# Side-chain swaps in a minibinder against a halobacterial glycosyltransferase

The target is a glycosyltransferase family 2 protein from Halobacteria, possibly a single domain of it.

Target sequence: MTEITVVIPTTSEDVLTRESVPDGVPIAIARGGTLNEARNAGVDAAPTERVLLLDDDIRFSEDFFWSVVDEIEDHTLVGMCDWNYDLVAGRLMGFTKRTWREVNGFDERLRSHMGDTDFALKCHKRGFNIERIPKTEIHHDGPPGAIERTDAWDHAWRGLYLAGKHPRYAPRLFRGMVEPVLNESD

Starting binder sequence: SEQEEAVELFKKVFAALPPDEELWELFVKFRRKFTKKNNFSPELVKELEDFEKETLEEYKASQ

Computed backbone of the complex, before any changes:
Amino acid sequence: MTEITVVIPTTSEDVLTRESVPDGVPIAIARGGTLNEARNAGVDAAPTERVLLLDDDIRFSEDFFWSVVDEIEDHTLVGMCDWNYDLVAGRLMGFTKRTWREVNGFDERLRSHMGDTDFALKCHKRGFNIERIPKTEIHHDGPPGAIERTDAWDHAWRGLYLAGKHPRYAPRLFRGMVEPVLNESD
Amino acid sequence: SEQEEAVELFKKVFAALPPDEELWELFVKFRRKFTKKNNFSPELVKELEDFEKETLEEYKASQ
Repeated sequence: MTEITVVIPTTSEDVLTRESVPDGVPIAIARGGTLNEARNAGVDAAPTERVLLLDDDIRFSEDFFWSVVDEIEDHTLVGMCDWNYDLVAGRLMGFTKRTWREVNGFDERLRSHMGDTDFALKCHKRGFNIERIPKTEIHHDGPPGAIERTDAWDHAWRGLYLAGKHPRYAPRLFRGMVEPVLNESD
Repeated sequence: SEQEEAVELFKKVFAALPPDEELWELFVKFRRKFTKKNNFSPELVKELEDFEKETLEEYKASQ
């Protein structure tokens, strides 16, 4: 049950998440390229089959950490609830390297956006289990200026791209990309 | 161009939607706002409008 690697993709020297990771758990800091490139490189380099992919600016308890790790198995994606698609967000994602290989990892053509949504859709398409964790279990604690601001139209553009890539999921993706835009415009 | 790429994506997404008039109306409303916000050329907007109309007519003819 200690056979887990934490992967933290980051461009920052200050990795707040390290403070929440239990002693003795290997941490791979993945740098270089876009977010999705760093995710793939970090997962590939992990020495264990179970991987917990974490953002660099979160906090959580040790009990929570091990409860998440216990849910990680082949053909199960564990992740924090997302906001728009009833899937998971890349703030926290747990999976095995086998699962990651079977869905061909994170789509690097998405560069630094929506790779988490794409990954979850590929898992869902294959009938893999998706275990969603309430956002309240994970505390976001990023420094000023670390907050990524994405306007609703930029988000809608990425959702449109993914809907074209995953036609089966177009209704879900369309509803997720439309509601923020329509609510802003009244 | 970026607008031409968006047109192809809009067509692909619209064609993938289930036959649901409420969903189609929502899509067209969204597409109108998107193309207006991003200053799409009138020619590209017309191309989208024609595609949307043809798709709905084909569905109705298949009933």

All structures here are computer models, and every effect on binding is predicted from them rather than measured.

1. F27Y is predicted to stabilize the complex relative to the starting binder. Phe27, in the binder's second helix, lies against target Phe174, and tyrosine preserves this aromatic contact while adding a hydroxyl group. Binder Lys33 also gains a hydrogen bond to the backbone of target Val181. The benefit may come from a small adjustment in how the helix sits, since the ring itself finds no new partner. This design becomes the parent, the sequence on which further swaps are made.

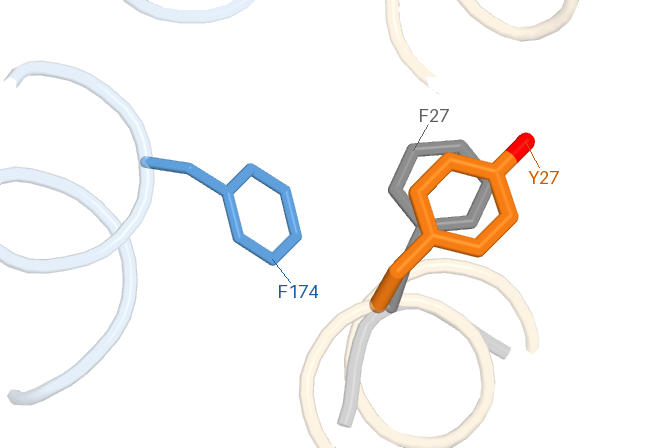
F27Y beside target Phe174, with the old side chain in gray, the new one in orange and the target in blue. In every panel, a dashed line is a polar contact in that particular model; some don't hold up in repeat predictions, and the text doesn't count them.

2. V13F/K29F ranks far worse than the parent. Val13, in the first helix, normally rests on target Ala163, and Lys29, in the second, on target Leu182. With both replaced, the model cannot place the binder reliably. A phenyl ring may be too large for the space that valine fills, but the two swaps cannot be judged separately. Neither is kept.

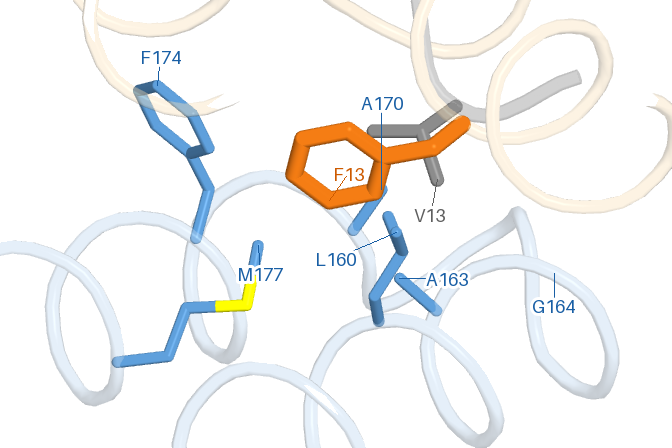
V13F with target Leu160, Ala163, Gly164, Ala170, Phe174 and Met177.

3. With F10Y, the binder is predicted to bind much more weakly. Phe10, in the first helix, contacts target Leu160, whereas the tyrosine variant has no dependable binding geometry. The added hydroxyl probably falls in a snug, nonpolar spot where it lacks room or a hydrogen-bonding partner. The same chemical change that helps at position 27 is thus costly here, and Phe10 stays.

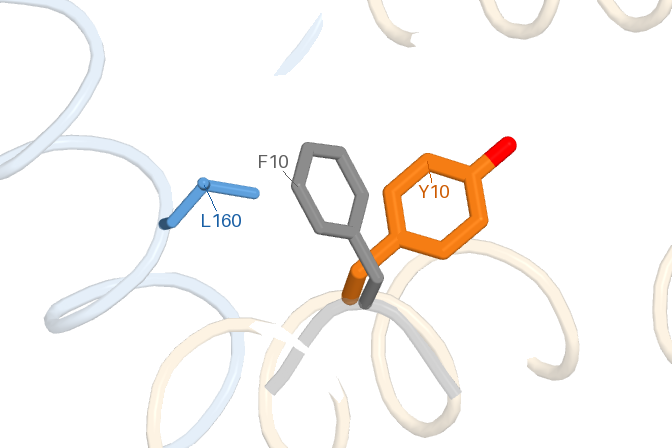
F10Y next to target Leu160.

4. E5Q/K37W is predicted to bind more tightly than the parent. Neither glutamate nor glutamine at position 5 holds a steady contact with the target. Near the end of the second helix, Lys37 touches target Trp153, and its replacement reaches both Trp153 and Arg149. A broad indole ring suits aromatic and arginine neighbors, so it may contribute, although this pair does not isolate its effect. Both swaps pass into the new parent.

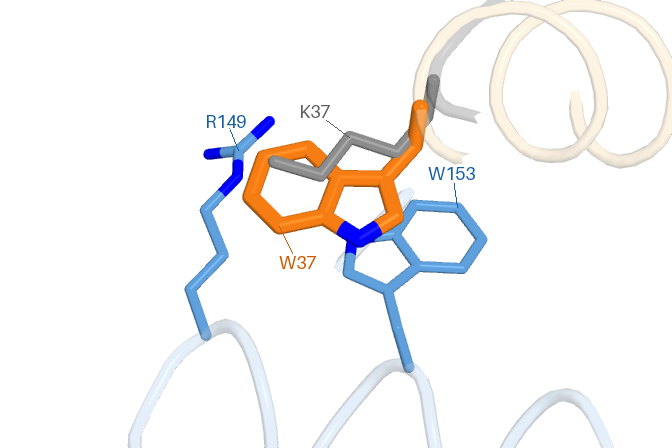
K37W with target Arg149 and Trp153.

5. L9A/K12H/V13F is predicted to destabilize the complex severely. All three positions lie in the first helix. In the parent, Leu9 meets target Leu160 and Gly164, Lys12 hydrogen-bonds to the Gly164 backbone, and Val13 meets target Ala163. The variant yields no trustworthy arrangement of the two proteins. V13F is shared with design 2, which strengthens the suspicion of crowding at position 13 without proving it. The parent is retained.

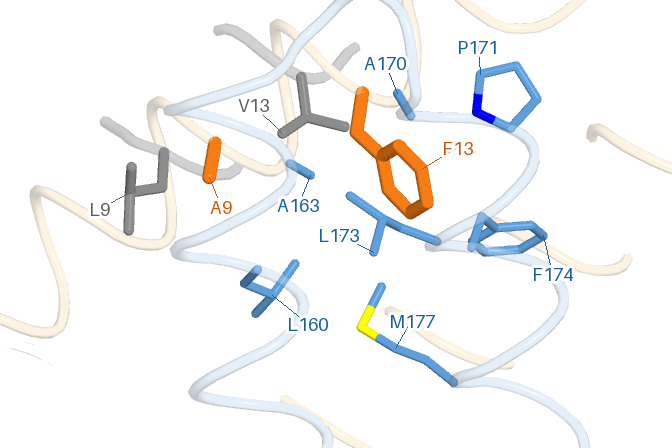
V13F and L9A with target residues including Leu160, Ala163 and Phe174.

6. P18R/K29V ranks worse. Pro18, at the end of the first helix, sits against target Pro171, but arginine forms no lasting contact there. Valine, shorter than Lys29, only grazes target Leu182, and binder Trp37 loses touch with target Arg149. The long hydrocarbon stem of lysine may be useful for reaching Leu182, though either swap could account for the decline. Both are dropped.

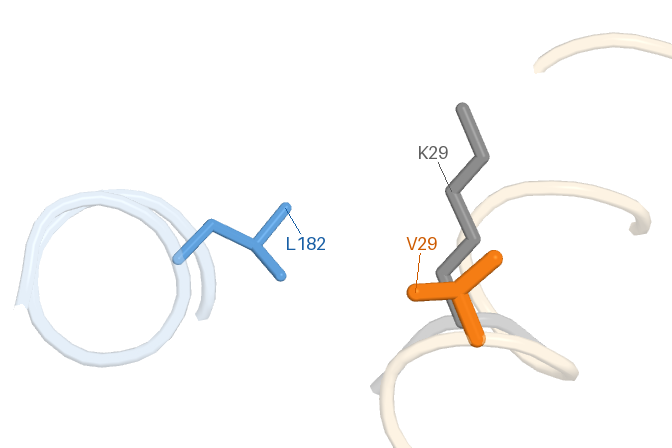
K29V near target Leu182.

7. For Q5E/L9N/P18I, the prediction is a more stable complex. The restored Glu5 now forms a salt bridge with target Arg109, which it did not do in the starting binder. Asn9 keeps the contacts of leucine with target Leu160 and Gly164, while Ile18 gives up the contact of proline with target Pro171. Elsewhere, binder Leu17 reaches target Phe174 and binder Glu22 pairs with target Arg175, although Lys12 loses its backbone hydrogen bond. The new charge pairs and packing plausibly outweigh the losses, but no single swap can be credited. All three are carried into the next parent.

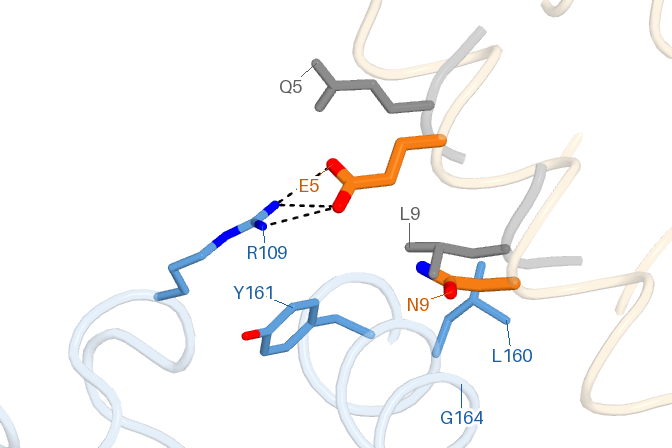
L9N and Q5E with target Arg109, Leu160, Tyr161 and Gly164.

8. V7I/W24R/W37N leaves the ranking essentially unchanged. Binder positions 7 and 24 have no consistent contact with the target before or after the swaps. Asn37 still touches target Trp153, as the much larger tryptophan does. This suggests that position 37 does not need a big ring in this parent, which remains in place.

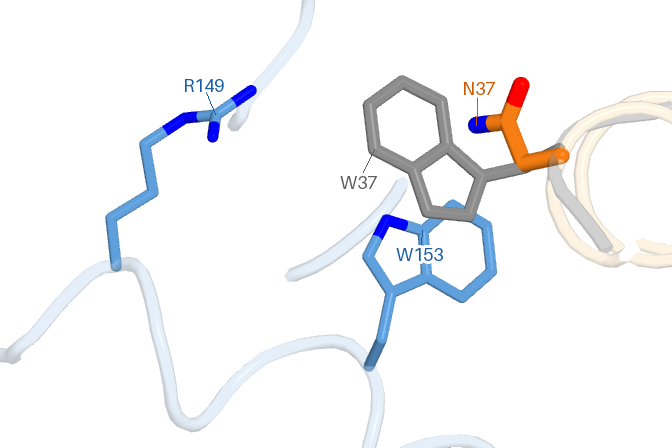
W37N with target Arg149 and Trp153.

9. E2P/L17I/W37K is predicted to bind about as tightly as the parent. At the start of the first helix, Pro2 only brushes target Trp157, against which glutamate packs. Ile17 keeps the contact of leucine with target Pro171 but misses Phe174, and Lys37 takes over the contact with target Trp153. These small losses appear tolerable together, but bring no advantage, so the swaps are not adopted.

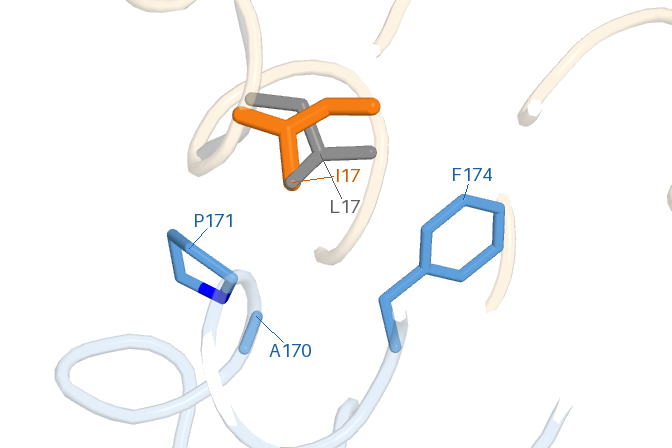
L17I with target Ala170, Pro171 and Phe174.

10. A6R ranks far below the parent. Ala6, in the first helix, lies against target Trp157. Arginine still touches that ring, but the surrounding contacts rearrange. Binder Glu2 leaves Trp157, Asn9 leaves target Gly164, and Lys33 loses a hydrogen bond to the backbone of target Glu184. New contacts from binder Val13, Leu17 and Phe30 do not compensate. The likely explanation is that alanine permits a close approach that a long, charged side chain disturbs. Ala6 is kept.

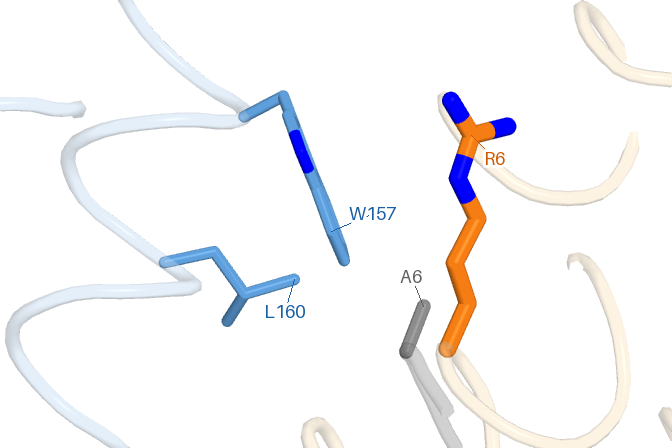
A6R with target Trp157 and Leu160.

11. A large destabilization is predicted for E2W. Like glutamate, the new tryptophan contacts target Trp157, and binder Leu17 gains a contact with target Ala170. However, binder Asn38 loses its hydrogen bond to Trp157, Phe30 parts from target Met177, and Lys33 no longer bonds to the target's Glu184 backbone. Since the compact proline is tolerated in design 9, the bulky ring probably displaces better interactions. The parent keeps Glu2.

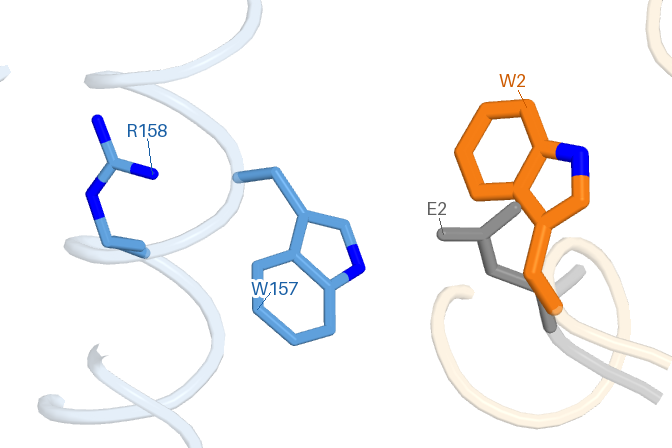
E2W with target Trp157 and Arg158.

12. E2V/L26Y/F30W is predicted to bind more weakly. Val2 maintains the contact with target Trp157. In the second helix, Tyr26 retains target Phe174 and Leu182 but loses Val178. Trp30 keeps target Phe174, Met177 and Val178, and trades Ala156 and Leu182 for Leu160 and Val181. Binder Asp20 gains a salt bridge with target Arg175, and binder Leu23 meets Phe174. Enlarging neighboring side chains may spoil an already good fit, but the contacts do not clearly explain the result. None of the swaps is retained.

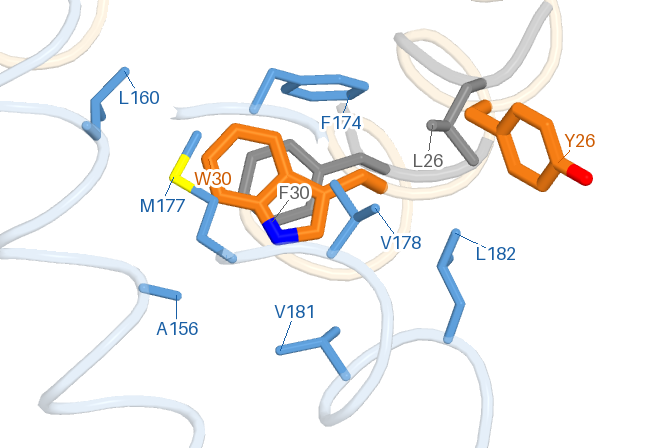
F30W and L26Y with target residues including Phe174, Met177, Val178 and Leu182.

13. F30N is predicted to destabilize the complex greatly. Phe30 fills a hydrophobic patch formed by target Ala156, Phe174, Met177, Val178 and Leu182. The small, polar asparagine makes only glancing contact with target Trp153, Phe174 and Val178. Binder Leu26 also loses Leu182, and Lys33 loses its hydrogen bonds to the target backbone at Val181 and Glu184, although Leu23 gains Phe174. The phenyl ring therefore seems to anchor the second helix, and it stays.

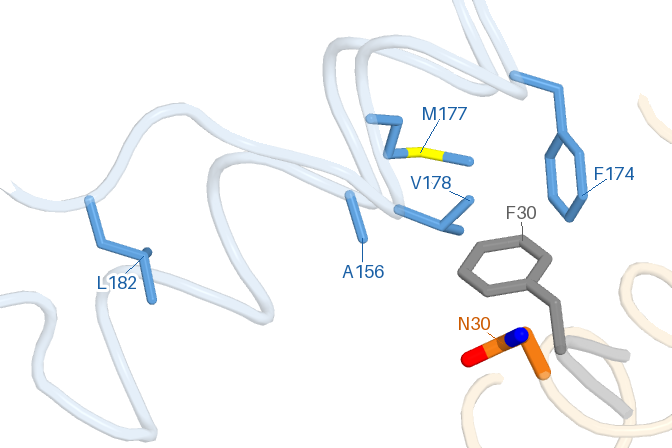
F30N with target Ala156, Phe174, Met177, Val178 and Leu182.

14. A6W/A16E ranks much worse, and the model finds no convincing placement for the binder. In the parent, these first-helix alanines lie against target Trp157 and Pro167, respectively. Crowding at position 6 would agree with design 10, but a charge beside the nonpolar Pro167 could also be costly. Both alanines are preserved.

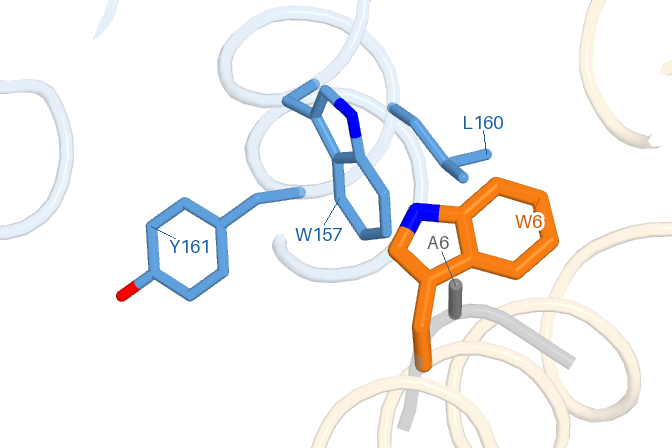
A6W with target Trp157, Leu160 and Tyr161, with the variant laid onto the parent's pose.

15. W37K/N38F makes no appreciable difference to predicted stability. Lys37 again maintains the contact with target Trp153. Phe38 cannot form the hydrogen bond that asparagine makes to target Trp157, but it packs against both Trp153 and Trp157. Added aromatic contact may roughly balance the lost bond. The parent is unchanged.

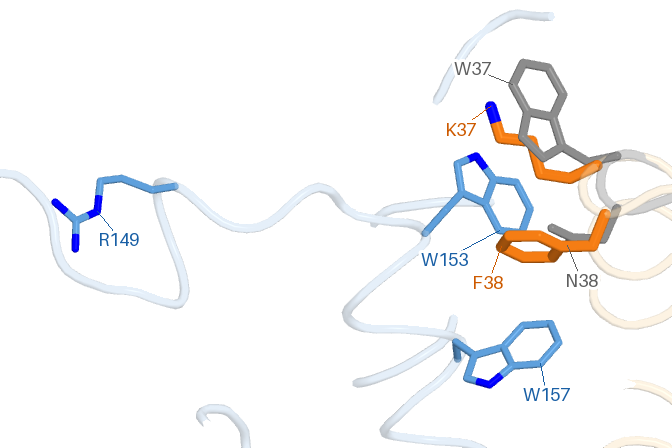
N38F and W37K with target Arg149, Trp153 and Trp157.

Design 7 is the best overall. It differs from the starting binder by L9N/P18I/F27Y/K37W, ranks far better, and has a confidently modelled interface.

Final binder sequence: SEQEEAVENFKKVFAALIPDEELWELYVKFRRKFTKWNNFSPELVKELEDFEKETLEEYKASQ

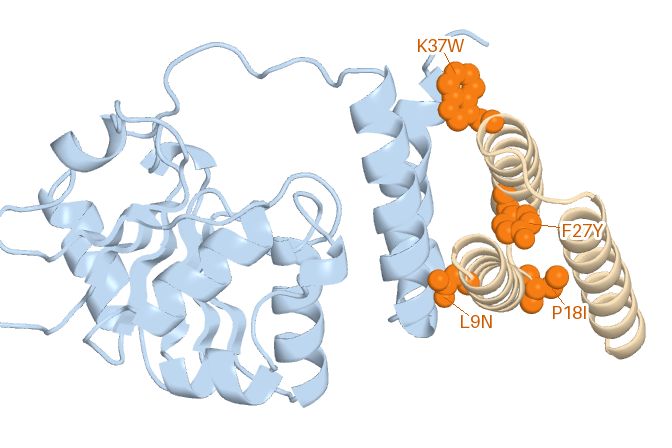
The final complex, with the target in pale blue, the binder in pale orange and the side chains that differ from the start as orange spheres.

The predictions favor a binder that covers the target's largely hydrophobic helical surface, from Trp153 to Leu182, with closely fitted side chains. On the binder's first helix, this means a small Ala6 against target Trp157, a Phe10 without a hydroxyl against Leu160, and probably a compact Val13 against Ala163. On the second, Phe30 fills the patch around target Phe174, Met177 and Val178, supported by Leu26 and Tyr27. Binder Phe34, which is never varied, covers target Trp153 and Trp157.

Around this core, the best model pairs binder Glu5 and Glu22 with target Arg109 and Arg175, while binder Lys33 engages the target's Asp186 and nearby backbone. Position 37 appears permissive, and positions 7, 24 and 38 also tolerate the combinations tried. The changes to avoid, according to the predictions, are a large ring at position 2, bulk at position 6 and probably 13, a hydroxyl at position 10, and a small polar residue at position 30.